Side-chain preferences of a minibinder against a Eubacteriales dehydrogenase

A phenylalanine on a helix of the target, a dehydrogenase from Eubacteriales, lay against both the first and third helices of a 71-residue minibinder. The structures here were modelled, and every effect on binding came from calculation rather than experiment.

Target sequence: MLIVFQLSSKEDSVMELSIQDLKAQINFYNFFSTFFREKPSTEWLKSALEIVGSWGDTSSPIHQQIQENVQKSGLDQYLNSLTQEYERLFFAPGHVPVNLYESVYCGSGLLMQETTVNVRQHYLRAGLVVKSLYSIPDDHVATELEFMQFLLQKLLELVQQDGAEKDIKEMMIYQSEFISEHLQQWIPTLAETMRANSTEPFFQLISIGLESLVEE

Starting binder: MTRALRRFADEFLKGGRAWAKELLRRARASEDPEEARELYRRVRGLYEFSLKHFGVPLLEPDEITEEELAA

Predicted starting complex, target first:
Amino acid sequence: MLIVFQLSSKEDSVMELSIQDLKAQINFYNFFSTFFREKPSTEWLKSALEIVGSWGDTSSPIHQQIQENVQKSGLDQYLNSLTQEYERLFFAPGHVPVNLYESVYCGSGLLMQETTVNVRQHYLRAGLVVKSLYSIPDDHVATELEFMQFLLQKLLELVQQDGAEKDIKEMMIYQSEFISEHLQQWIPTLAETMRANSTEPFFQLISIGLESLVEE
Amino acid sequence: MTRALRRFADEFLKGGRAWAKELLRRARASEDPEEARELYRRVRGLYEFSLKHFGVPLLEPDEITEEELAA
């Protein structure tokens, strides 16, 4: 096979689409890192539900179920049920149904300590210090998503400042390596675990979006 | 690479755009100043949410005025 790099007849357009895609990806990584870092605010949930819950009958079955739940229970009661389900899934005392750490999803032979060290080495190589050093392991989904957001922001800055093409390509490879070595290894399984442990359609929608972050 | 994200964002925002337009229509038609104020607040909240999390204006510049967004 002769194709070493994906060639496009729109090389300049790919760079401009990449700028828009970079901005969108930065926003989506922020959205999901915020969702998983801690319980979302009532205001965040209300806005998200109002957008999703107002979809018409051309929406998917998931969106129709959300609309029906809001209509049946009223917004305030449904918001309360969402916060309770969030806590059950991710923050319950003892054994949570859905763990948020990469090391829990490691394949056979990988130890939690080795996974955490590998992720920390990526952060240190990029010159990043994790803000919550004493409260959250480095392989928490929110921290890994924040790292991707950081990398994408640096790439966006390089592109916008007419940075050297070599530096841009190296940063693209670096982010791709983190996706393949870390996010792709467990994010699909995390998304499936969310769907297996909750019938709540809003969290099903979140899991689909989360899985899309690492989809090629 | 972001095709799945684009599809997700489009589906997520499709209903939100339609709903924001309907809320705005109701706000403009309301004869109750308190109801109108609440409806504009809801439209602003959705607009700000979409900009913050998707980088997309939920409403086009010709669909809502700066005064309405500031209310």

Each round tested a substitution in the template, the best design so far. The first was T2R, at a loop threonine resting against target Gln25. It produced no shift in predicted binding and was set aside. Arginine traded that contact for a salt bridge to target Asp21, apparently an even exchange.

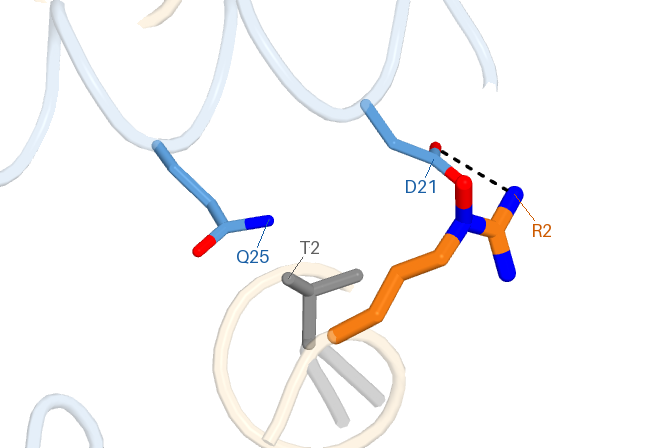
T2R beside target Asp21 and Gln25, with the old side chain gray, the new one orange and target residues blue. In every panel, a dashed line is a polar contact in that particular model; the text goes by what most predictions agree on, which may be fewer bonds.

L5M changed a first-helix leucine packed against target Phe28, Ser212 and Leu213. It made a far tighter predicted binder, which became the template. Methionine kept the Phe28 and Ser212 contacts, while binder Met1 settled against target Ala24 and Gln25 and formed a backbone hydrogen bond with Asp21. An unbranched side chain may have let the binder's N-terminus seat better.

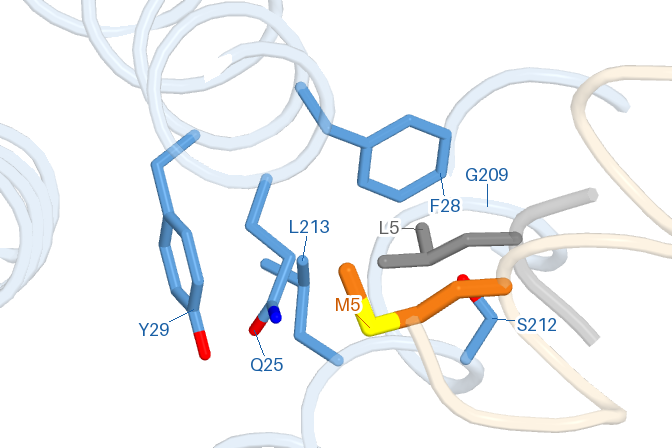
L5M among target Phe28, Ser212 and Leu213.

H53F replaced a third-helix histidine that hydrogen-bonded to target Asn30 and Trp44 and lay against Phe31 and Trp44. Placed in the template, it left computed binding where it was. Phenylalanine packed against these same residues without the side-chain hydrogen bonds, so added packing perhaps offset their loss.

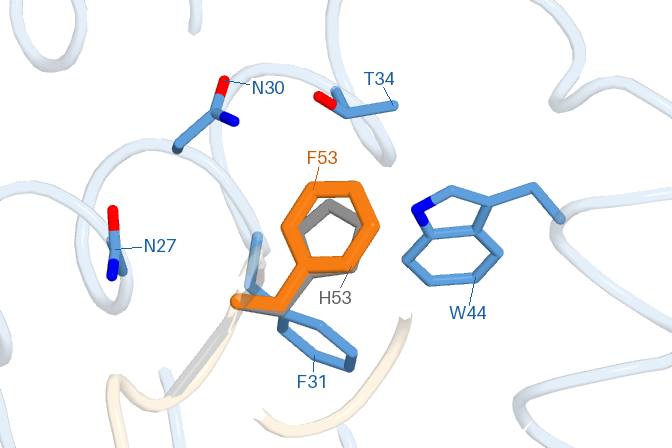
H53F near target Asn30, Phe31 and Trp44.

M1Y altered the terminal methionine, which touched target Asp21, Ala24, Gln25 and Phe28. Once it was introduced, predicted binding became weaker. Tyrosine retained only Ala24, suggesting that a rigid ring could not follow the surface as methionine had.

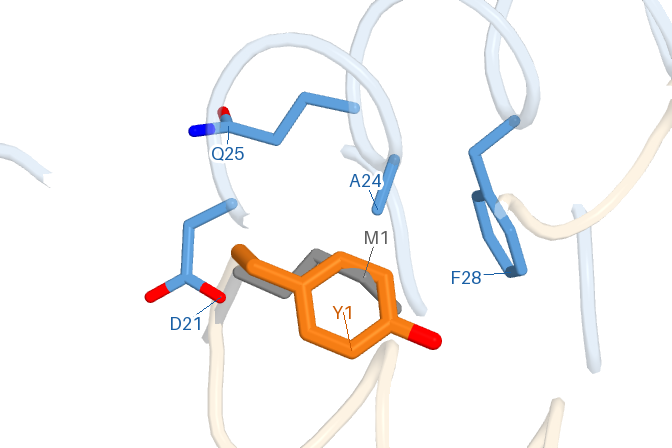
M1Y beside target Asp21, Ala24, Gln25 and Phe28.

W19E replaced a second-helix tryptophan that hydrogen-bonded to target Glu50 and covered Glu50, Ser54 and Trp55. The result was a large decline in predicted binding. The model could not place this variant reliably, but lost packing and repulsion from Glu50 were plausible causes.

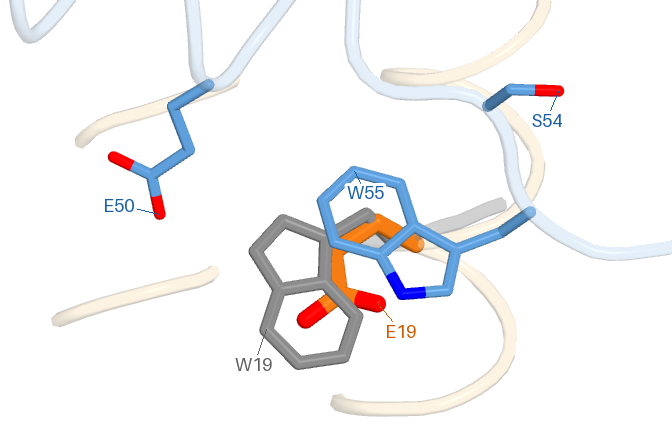
W19E with target Glu50, Ser54 and Trp55.

K14I changed a loop lysine with no persistent hold on the target. The modelled binder was neither tighter nor looser than the template. Isoleucine found no lasting partner either, which probably explained the indifference.

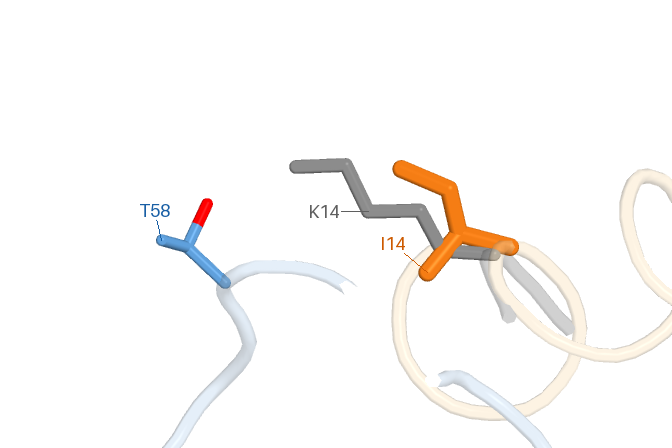
K14I with target Thr58.

M5Q exchanged the methionine lying against target Phe28 and Ser212. In the template it left expected binding about the same, and methionine stayed. Glutamine made the same contacts, suggesting that a long, flexible shape mattered more here than hydrophobicity.

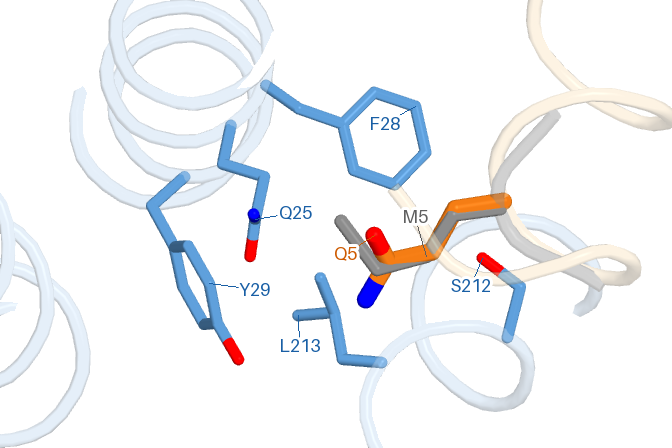
M5Q near target Phe28, Tyr29 and Ser212.

H53Y returned to the histidine set among target Asn30, Phe31 and Trp44. With it, the design became a tighter predicted binder and the new template. Tyrosine packed as phenylalanine had, but also hydrogen-bonded to Trp44. Having both a larger ring than histidine and a polar group likely made the difference.

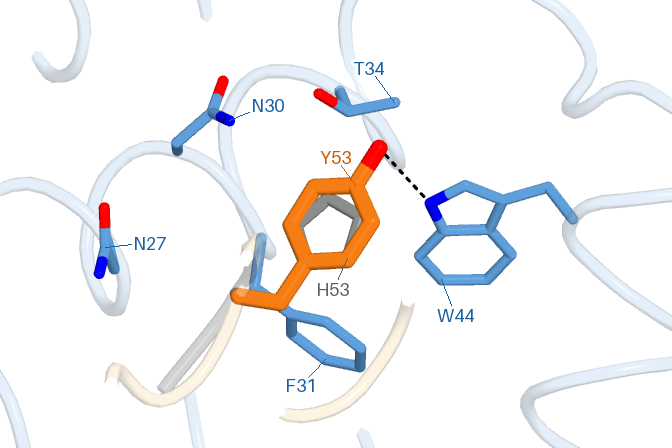
H53Y among target Asn30, Phe31 and Trp44.

K52Q altered a third-helix lysine that only grazed target Asn27 and Asn30. Introducing it brought no shift in computed binding. Glutamine remained just as peripheral, so the charge seemed to matter little.

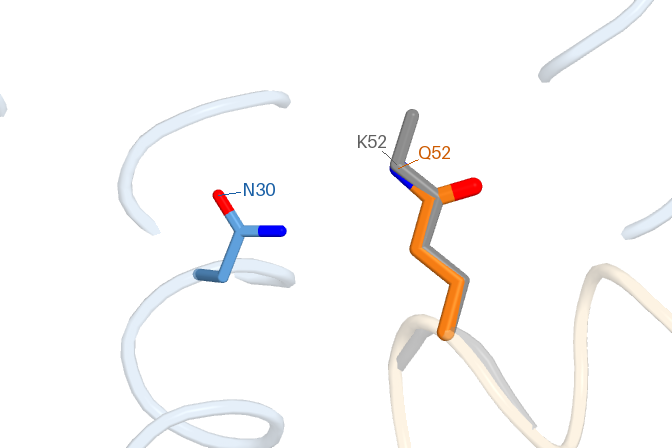
K52Q beside target Asn30.

M5Q was then tried in the template carrying Tyr53, where the methionine touched target Phe28, Ser212 and Leu213. The binder was predicted to be neither tighter nor looser, and methionine was retained. Glutamine lost only Leu213, apparently a dispensable contact.

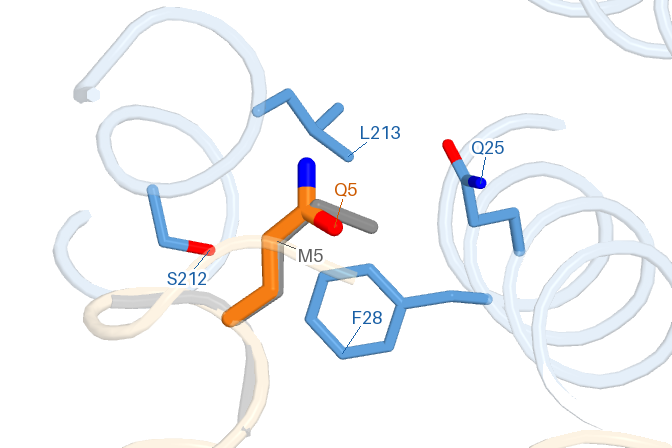
M5Q with target Phe28, Ser212 and Leu213.

W19E also came up again, with the tryptophan still against target Glu50, Ser54 and Trp55. In this template it shifted predicted binding unfavorably. Glutamate scarcely reached Glu50, and the packing and hydrogen bond were gone, consistent with a short acid being a poor substitute for an indole beside another acid.

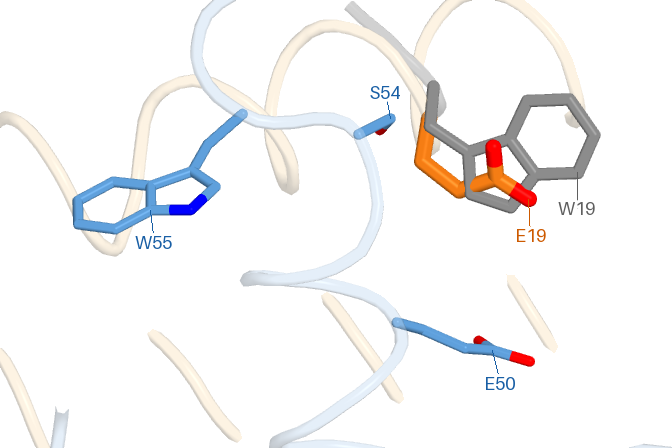
W19E near target Glu50, Ser54 and Trp55.

L13M changed a first-helix leucine that just brushed target Ile51. Once it was in place, the design became a weaker binder by calculation. Methionine actually packed against Ile51, while binder Thr2 lost touch with target Glu216. These contacts did not readily explain the decline.

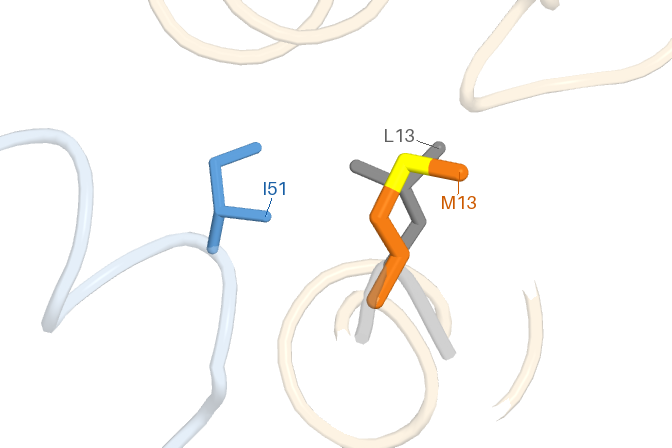
L13M beside target Ile51.

A18S added a hydroxyl to a second-helix alanine in marginal contact with target Trp55. What followed was no shift in predicted binding. Serine had no stable partner, and a backbone hydrogen bond gained between binder Gly15 and target Ser54 brought no evident benefit.

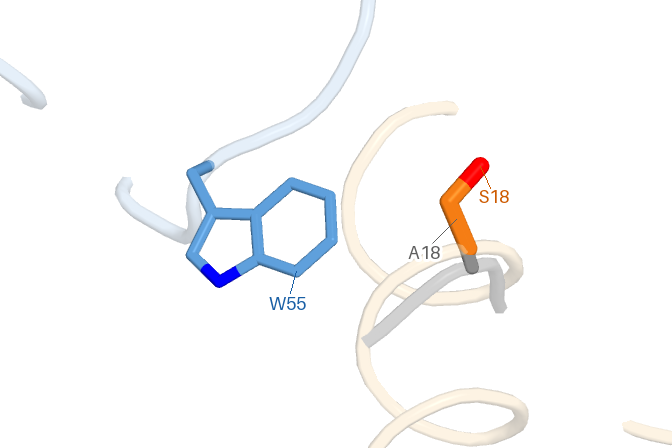
A18S with target Trp55.

G55S replaced a glycine in the loop after the binder's third helix, barely within reach of target Asn27. It made a tighter predicted binder and was carried forward. Serine hydrogen-bonded to Asn27 and rested against target Ala24, and binder Leu46 gained contact with target Ser47. A small hydroxyl meeting an amide at the interface edge probably accounted for the gain.

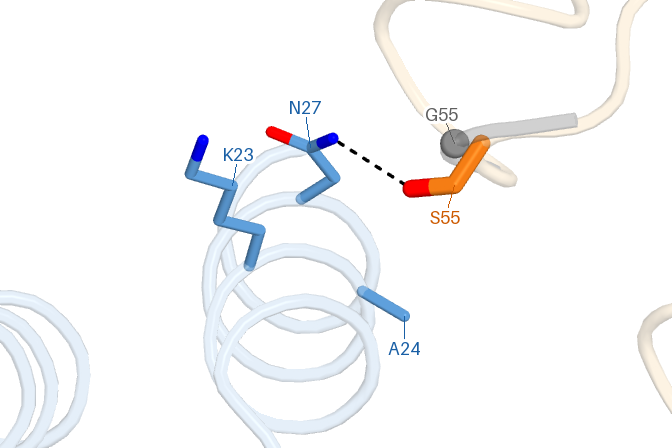
G55S near target Lys23, Ala24 and Asn27.

Y53T removed the ring that lay against target Asn30, Phe31 and Trp44 and hydrogen-bonded to Trp44. Placed in the template, it shifted computed binding sharply for the worse. Threonine kept only Phe31, and even the backbone hydrogen bond to target Phe28 disappeared. It was probably too short to fill the space, and new contacts elsewhere did not compensate.

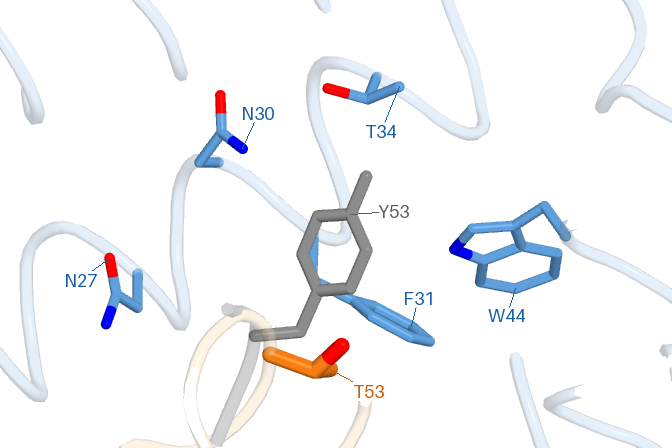
Y53T among target Asn30, Phe31 and Trp44.

The best design overall was L5M/H53Y/G55S, with a confidently modelled interface and far better predicted binding than the start.

Final binder: MTRAMRRFADEFLKGGRAWAKELLRRARASEDPEEARELYRRVRGLYEFSLKYFSVPLLEPDEITEEELAA

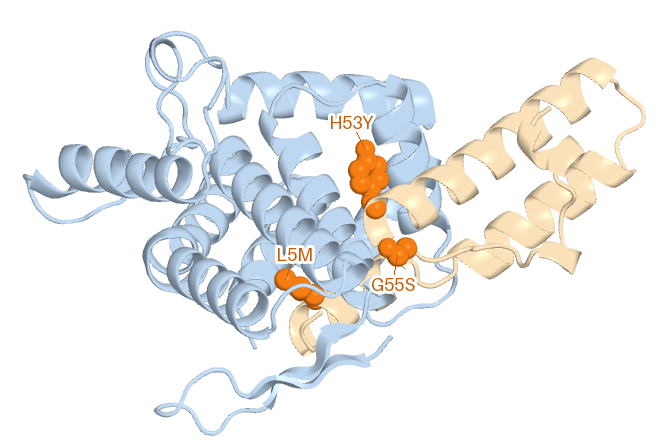
The whole complex, with the target pale blue, the binder pale orange and the L5M/H53Y/G55S side chains as orange spheres.

The predictions favored a binder that covered the target's hydrophobic surface around Phe28, Phe31, Trp44 and Ile51. Binder Phe8, Phe12, Phe49 and Phe54 supplied much of that packing, although none was varied. Among the binder positions tested, 53 needed an aromatic ring, preferably tyrosine with its hydrogen bond, and 19 preferred tryptophan to glutamate opposite target Glu50. Position 5 suited flexible methionine or glutamine, position 1 suited methionine, and position 55 benefited from a small, hydrogen-bonding serine.

Binder positions 2, 14, 18 and 52 tolerated the substitutions tried but gained nothing from them. The choices to avoid, by these predictions, were tyrosine at 1, leucine at 5, methionine at 13, an acid at 19 and a short side chain such as threonine at 53.